The target was a HIT domain-containing protein from Blastocystis sp. subtype 1: MMHPGCAVRAMATGESTLFEKIANKSIPSKLLFEDDVCCAFYDVHPCAPVHFLVVPKKCENLTQLRYMRDDQEALVGHLMHVASKLAIREGLGDGYRIVVNDGKDALQSVFHLHIHVIGGKKCGWPPI

The starting binder was a nanobody, numbered sequentially along its chain: QVQLQESGGGLVQPGGSLTLSCAASGYTSNTGLLGWFRQAPGKENEGVAAIQIRRGIITYADSVKGRFTISRDNAKDTVYLRMNSLKPEDTAIYYCASLTRRSSGDGYKMYWGQGTQVTVSS

Structure prediction before any mutation:
Amino acid sequence: MMHPGCAVRAMATGESTLFEKIANKSIPSKLLFEDDVCCAFYDVHPCAPVHFLVVPKKCENLTQLRYMRDDQEALVGHLMHVASKLAIREGLGDGYRIVVNDGKDALQSVFHLHIHVIGGKKCGWPPI
Amino acid sequence: QVQLQESGGGLVQPGGSLTLSCAASGYTSNTGLLGWFRQAPGKENEGVAAIQIRRGIITYADSVKGRFTISRDNAKDTVYLRMNSLKPEDTAIYYCASLTRRSSGDGYKMYWGQGTQVTVSS
């Protein structure tokens, strides 16, 4: 009996499968936002009073921000715009932080592009 | 490591009830979500019900709303799925799963139990 295949760790197929399952409701999740190309949902282990992710529905080549193609600038700009609008809707008008982790030194472990939106408390500085 | 052990599966008639339990053990402090998934013959794995531990958000698949109830016993690290008004379409292997924050990065690791069979037949 093979276990149900679902890898949380980022290989292109495994991580896109998790986020695709969230987007198509195969994993029971409350979506904050959904359109044809992206969705947003709360991080299940938040690091702040408000912590959500914005992701493209399909990973494709976007395992890391560094692999963005020229024809994906509109998509990534849209993800950022969605993140900013949702931050205001979630009550973060006094400020929030956006984080995209790329690579080992950023501790990226999910290789499907995801934008963290973090707020609801005063953030620290330096940022690490 | 989180280990998950399901129990409570069995054969039941349509309209009947059954309660599944899942005992979680190991290091559970980073668990963000506990839930139930099922896989029917010839179908893909689908989520049934889940609890987001820190916010208490409970979510159900549309196909089970009103019939199934997920609950958690914090004192015993146990999650339950009470299944009422069972239909033949509910026949599947039911898996307990946890989504746990990775200590070494910004992602999650999914832990799965071995599954328990639920069969609803006349």
């Amino acid at each position: 009996m093979m276990h149900p295949g679902c890898a949380v760790r980022a290989m292109a197929t495994g991580e896109s499968t998790l986020f695709e399952k969230i987007a198509n409701k195969s994993i029971p999740s409350k979506l904050l936002f959904e359109d044809d190309v992206c969705c947003a949902f709360y991080d299940v282990h938040p690091c702040a009073p408000v912590h959500f992710l914005v992701v493209p529905k399909k990973c494709e080549n976007l395992t890391q921000l560094r692999y963005m193609r020229d024809d994906q600038e509109a998509l990534v700009g849209h993800l950022m715009h969605v993140a900013s609008k949702l931050a205001i809707r979630e009550g973060l008008g006094d400020g929030y932080r956006i984080v995209v982790n790329d690579g080992k030194d950023a501790l990226q472990s999910v290789f499907h592009l995801h934008i963290h939106v973090i707020g609801g408390k005063k953030c620290g500085w330096p940022p690490i | 490591q989180v280990q998950l052990q399901e129990s409570g599966g069995g054969l039941v008639q349509p309209g009947g009830s059954l309660t599944l339990s899942c005992a979680a053990s190991g290091y559970t402090s980073n668990t963000g979500l506990l839930g139930w998934f099922r896989q029917a013959p010839g179908k893909e794995n689908e989520g049934v019900a889940a609890i987001q531990i820190r916010r208490g958000i409970i979510t159900y698949a549309d196909s089970v709303k009103g019939r199934f109830t997920i609950s958690r016993d914090n004192a015993k690290d146990t999650v339950y799925l009470r299944m009422n008004s069972l239909k033949p379409e509910d026949t599947a292997i039911y898996y307990c799963a946890s989504l746990t924050r990775r200590s070494s990065g910004d992602g999650y690791k999914m832990y799965w139990g071995q599954g328990t069979q639920v069969t609803v037949s006349s």

Every verdict on binding comes from a prediction of the interface, so structures and outcomes alike were computed, not measured.

## Mutant 1

With R54→I + G56→D in CDR2, the nanobody was expected to be a stronger binder. Binder R54 had hydrogen-bonded to target H45 and rested against H45 and P46. Isoleucine kept that packing, while binder R101 picked up a hydrogen bond to H45. A branched hydrocarbon plausibly suited these rings. Position 56 made no lasting contact either way, though its new charge may have contributed. This mutant became the working design.

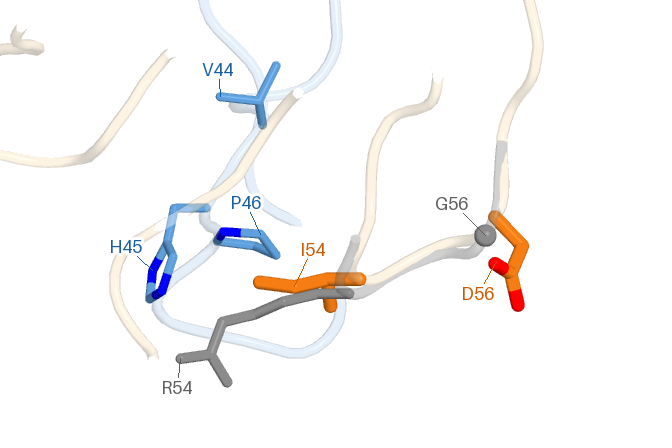
R54→I + G56→D are shown with target V44, H45 and P46, with old side chains gray, new ones orange and target residues blue. Each close-up shows one of several predicted models, with close polar atoms joined by dashes; the text follows the consensus of the predictions, so the two can differ.

## Mutant 2

Q52→E + R102→E also gave a predicted gain in binding. In CDR2, E52 lay against target V44 as glutamine had, and in CDR3, E102 hydrogen-bonded to target S109 as arginine had. The differences appeared nearby: binder R101 traded a hydrogen bond to target H45 for a salt bridge with D43, binder Y108 bonded to the backbone of target V44, and binder R55 moved from target P46 and P49 to Y42. The glutamates may therefore have helped indirectly. Both were carried forward.

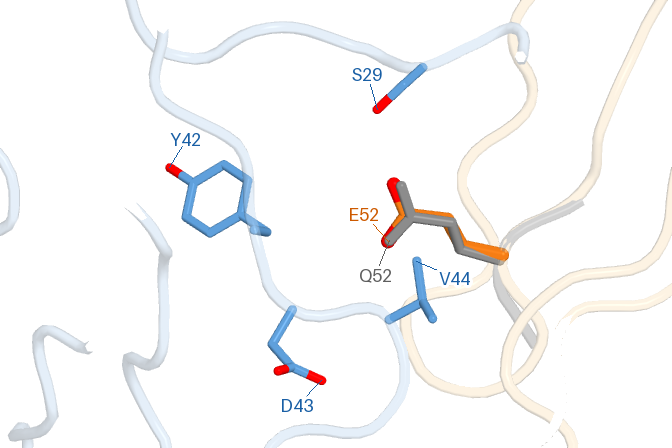
Q52→E is shown with target S29, Y42, D43 and V44.

## Mutant 3

R55→F + S104→T was expected to make a weaker binder than the working design. The CDR2 phenylalanine settled on target P46, giving up arginine's contact with Y42, while CDR3 position 104 still only grazed target L107. Leaving Y42 may have cost more than was gained from a new hydrogen bond between binder E52 and the backbone of target K30. Neither substitution was kept.

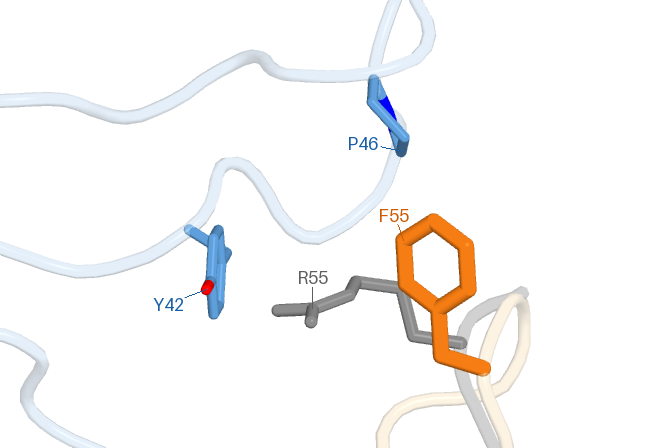
R55→F is shown with target Y42 and P46.

## Mutant 4

After N30→I + E102→Y, a much weaker binder was expected. CDR1 position 30 lost its faint contact with target H45, and Y102 leaned on target S109 without glutamate's hydrogen bond. The nanobody shifted, and its S29 and Y108 both lost their bonds to the H45 backbone. A bulky ring may have fitted poorly beside the small, polar S109, although I30 could share the blame. The pair was dropped.

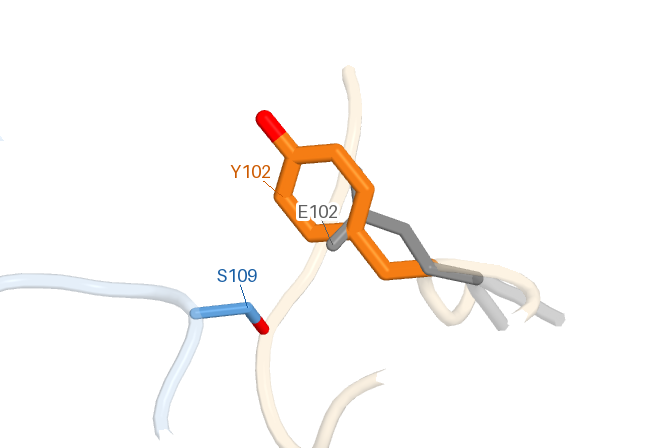
E102→Y is shown with target S109.

## Mutant 5

I57→V + R101→N weakened predicted binding. In CDR3, R101 had formed a salt bridge with target D43 and a hydrogen bond to the H45 backbone. The shorter, neutral asparagine made no stable contact, which seemed the likelier cause, since CDR2 position 57 merely began to brush target K30. Binder E102 also lost its bond to target S109. The working design stayed unchanged.

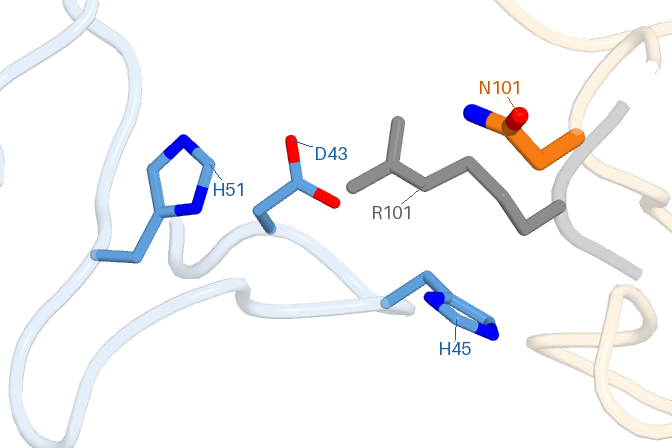
R101→N is shown with target D43, H45 and H51.

## Mutant 6

The CDR3 pair G107→K + Y108→F was expected to bind far more weakly. Binder Y108 had combined ring packing with hydrogen bonds to target D43 and the backbone of V44 and H45. Phenylalanine, lacking the hydroxyl, made none of these bonds and sat among target L18, F19, V44 and V110 in an altered pose. K107 kept the backbone bond to target S109 but added bulk there. Either change could have displaced the loop, and both were discarded.

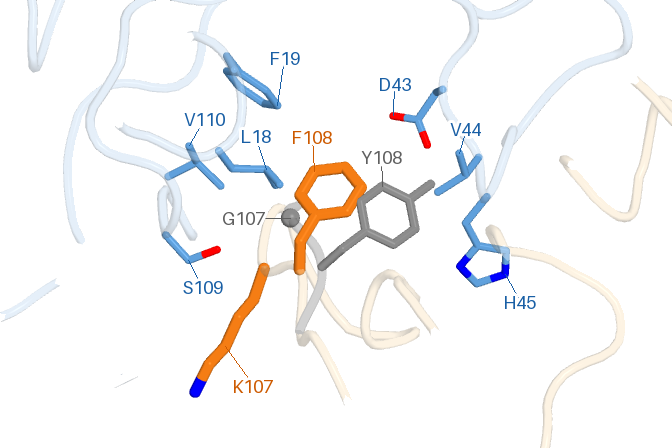
G107→K + Y108→F are shown with target L18, F19, D43, V44, H45, S109 and V110.

## Mutant 7

D106→I + Y108→F likewise yielded a much weaker predicted binder and was set aside. The nanobody could not be placed reliably, so its new contacts were unknown. In the working design, binder D106 had hydrogen-bonded to target N101, H114, H116 and the S109 backbone. Isoleucine's side chain cannot do this, so the pair probably stripped CDR3 of important polar anchors.

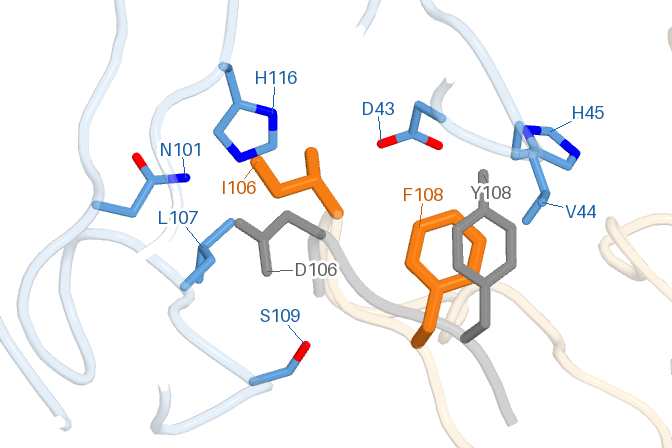
D106→I + Y108→F are shown with target D43, V44, H45, N101, L107, S109 and H116.

## Mutant 8

A nanobody carrying E52→M + E102→R was expected to be a weaker binder. M52 extended its packing from target V44 to Y42, whereas the restored R102 hardly reached target S109. The pose moved, and binder R101 lost its salt bridge with target D43 and its bond to the H45 backbone. As in mutant 2, the salt bridge went with the glutamates, suggesting that at least one supported it. Both glutamates stayed.

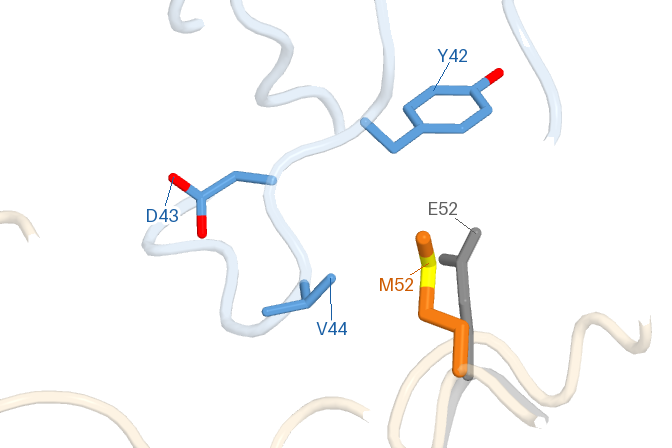
E52→M is shown with target Y42, D43 and V44.

## Mutant 9

With G32→L + G107→P, predicted binding fell sharply. In CDR1, leucine pressed on target V44 and H45, where glycine had only skimmed V44. Proline, which has no backbone NH and restricts loop shape, lost the bond from position 107 to target S109. The nanobody repositioned, breaking the salt bridge between its R101 and target D43. One or both sites probably needed glycine's small size or flexibility, and the working design retained both glycines.

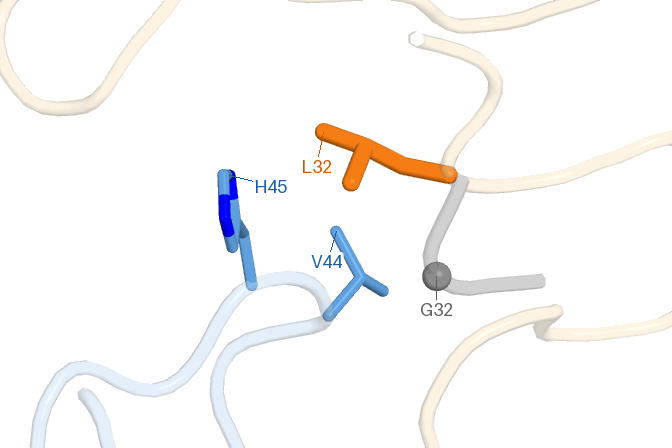
G32→L is shown with target V44 and H45.

## Mutant 10

A50→M + D106→H was expected to give a far weaker binder. CDR2 position 50 still rested on target P28, but the pose changed, and H106 merely lay against target L107. Aspartate's hydrogen bonds to target N101, S109, H114 and H116 were gone. This polar site appeared to prefer a compact carboxylate, consistent with mutant 7, though neither mutant changed D106 alone. The pair was not adopted.

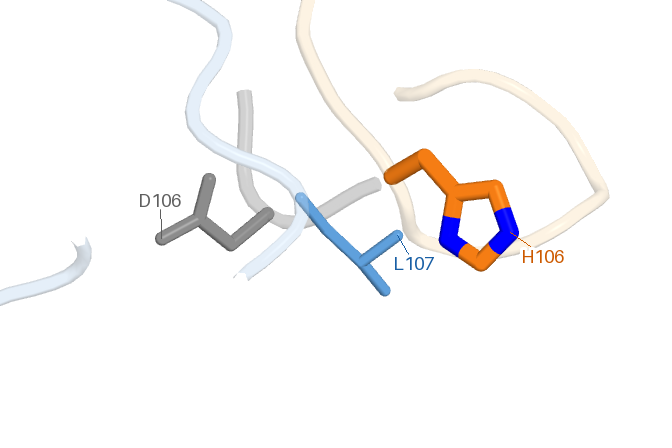
D106→H is shown with target L107, with the old binder overlaid on the new pose.

## Mutant 11

For G32→Y + G107→D, the prediction was again a much weaker binder. No dependable model of the complex emerged, so contacts could not explain the result. The glycines had sat close to target V44 and S109, respectively, making crowding a reasonable guess. Neither substitution went forward.

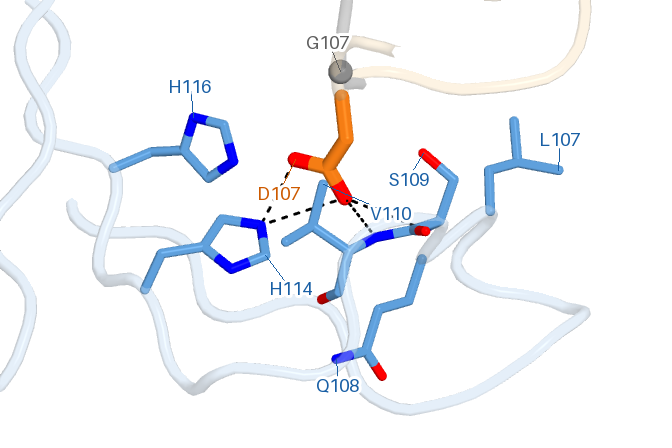
G107→D is shown with target L107, Q108, S109, V110, H114 and H116.

## Mutant 12

R101→M + M110→Y, both in CDR3, was expected to weaken binding greatly. M101 touched target H45 but could not replace arginine's polar bonds to D43 and the H45 backbone. Y110 reached target M11, L18 and I27, where methionine had made no steady contact, while binder F37 and A50 came away from target P28. The added hydrophobic contact apparently failed to offset these losses, or helped cause them. The working design stood.

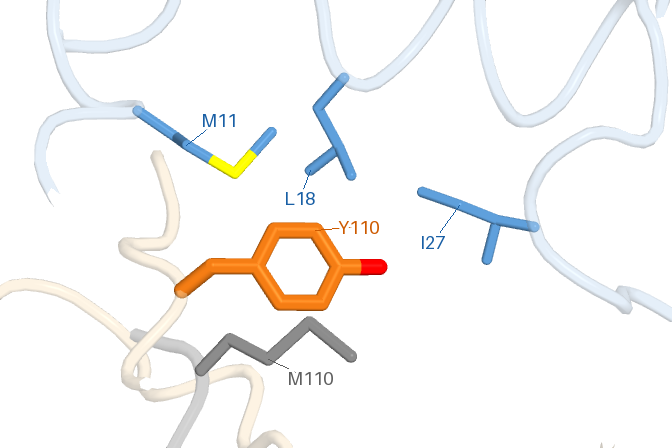
M110→Y is shown with target M11, L18 and I27.

## Mutant 13

T31→Y + R55→M produced a far weaker predicted binder and was rejected. Its placement on the target was too uncertain to interpret. Previously, CDR1 T31 had lightly touched target H45 and binder R55 had lain against target Y42. A large ring at 31 or the loss of arginine at 55 might have been responsible.

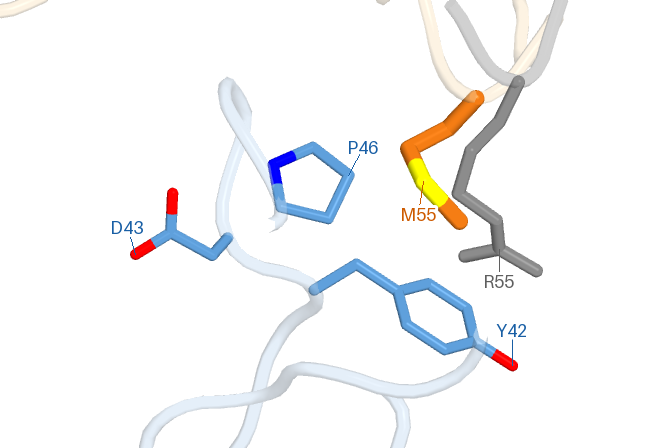
R55→M is shown with target Y42, D43 and P46.

## Mutant 14

With T31→I + S103→E, the nanobody was expected to be a stronger binder. I31 only grazed target H45, just as threonine had, and CDR3 position 103 had no persistent target contact before or after. The contacts did not explain the gain, and neither substitution could be credited alone. Both entered the working design.

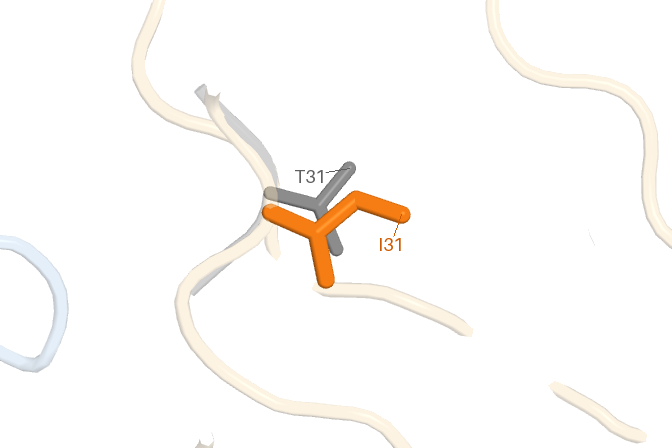
T31→I is shown with no target residue near enough to draw.

## Mutant 15

R55→Y + L99→T was expected to bind more weakly than this new working design. Y55 packed against target Y42, P46 and P49 and hydrogen-bonded to the backbone of A48, P49 and H51. In CDR3, T99 exchanged leucine's hydrophobic contact with target L18 for a hydrogen bond to H45. Meanwhile, binder S29 lost its bond to target H45, and binder F37 and A50 left target P28. These losses may have outweighed the new bonds, and the pair was not kept.

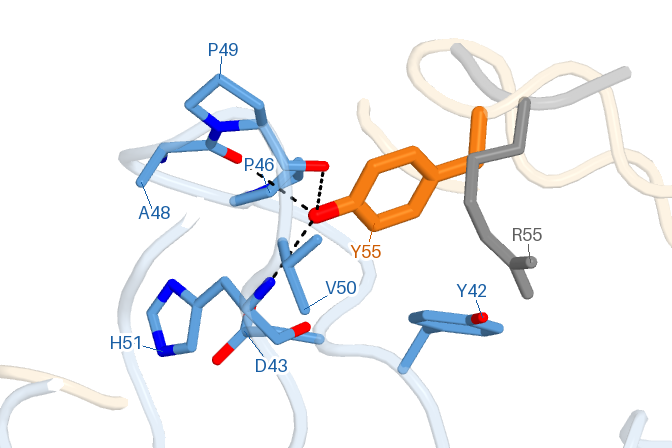
R55→Y is shown with target Y42, D43, P46, A48, P49, V50 and H51.

## The resulting design

Mutant 14 was the best overall, carrying T31→I + Q52→E + R54→I + G56→D + R102→E + S103→E. Its interface was modelled with confidence, and it was expected to be a much stronger binder than the starting nanobody.

Its sequence was: QVQLQESGGGLVQPGGSLTLSCAASGYTSNIGLLGWFRQAPGKENEGVAAIEIIRDIITYADSVKGRFTISRDNAKDTVYLRMNSLKPEDTAIYYCASLTREESGDGYKMYWGQGTQVTVSS

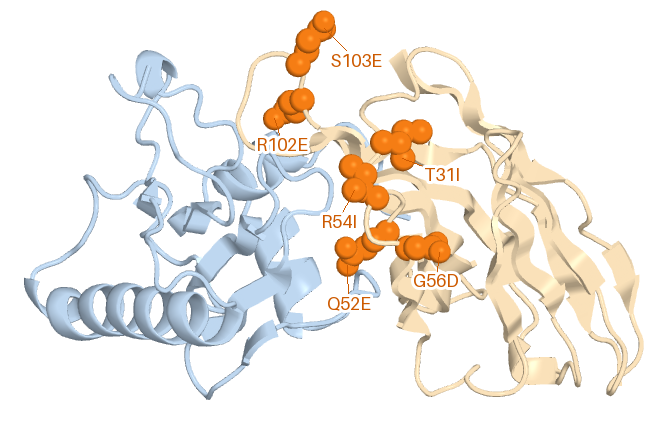
The whole final complex is shown with the target pale blue, the binder pale orange and side chains that differ from the start as orange spheres.

The predictions favored a binder anchored by polar CDR3 contacts: arginine at 101 for target D43, aspartate at 106 for target N101, H114 and H116, glycine at 107 beside target S109, and tyrosine at 108 for target D43, V44 and H45. Around these, they favored glutamates at 52 and 102, isoleucine at 54 against target H45 and P46, arginine at 55 against target Y42, and continued packing of binder F37 and A50 on target P28.

Because substitutions came in pairs, these individual preferences remained inferences. The predictions argued against enlarging binder G32 and G107, removing the polar groups at 101, 106 and 108, or adding new contacts at the expense of established ones.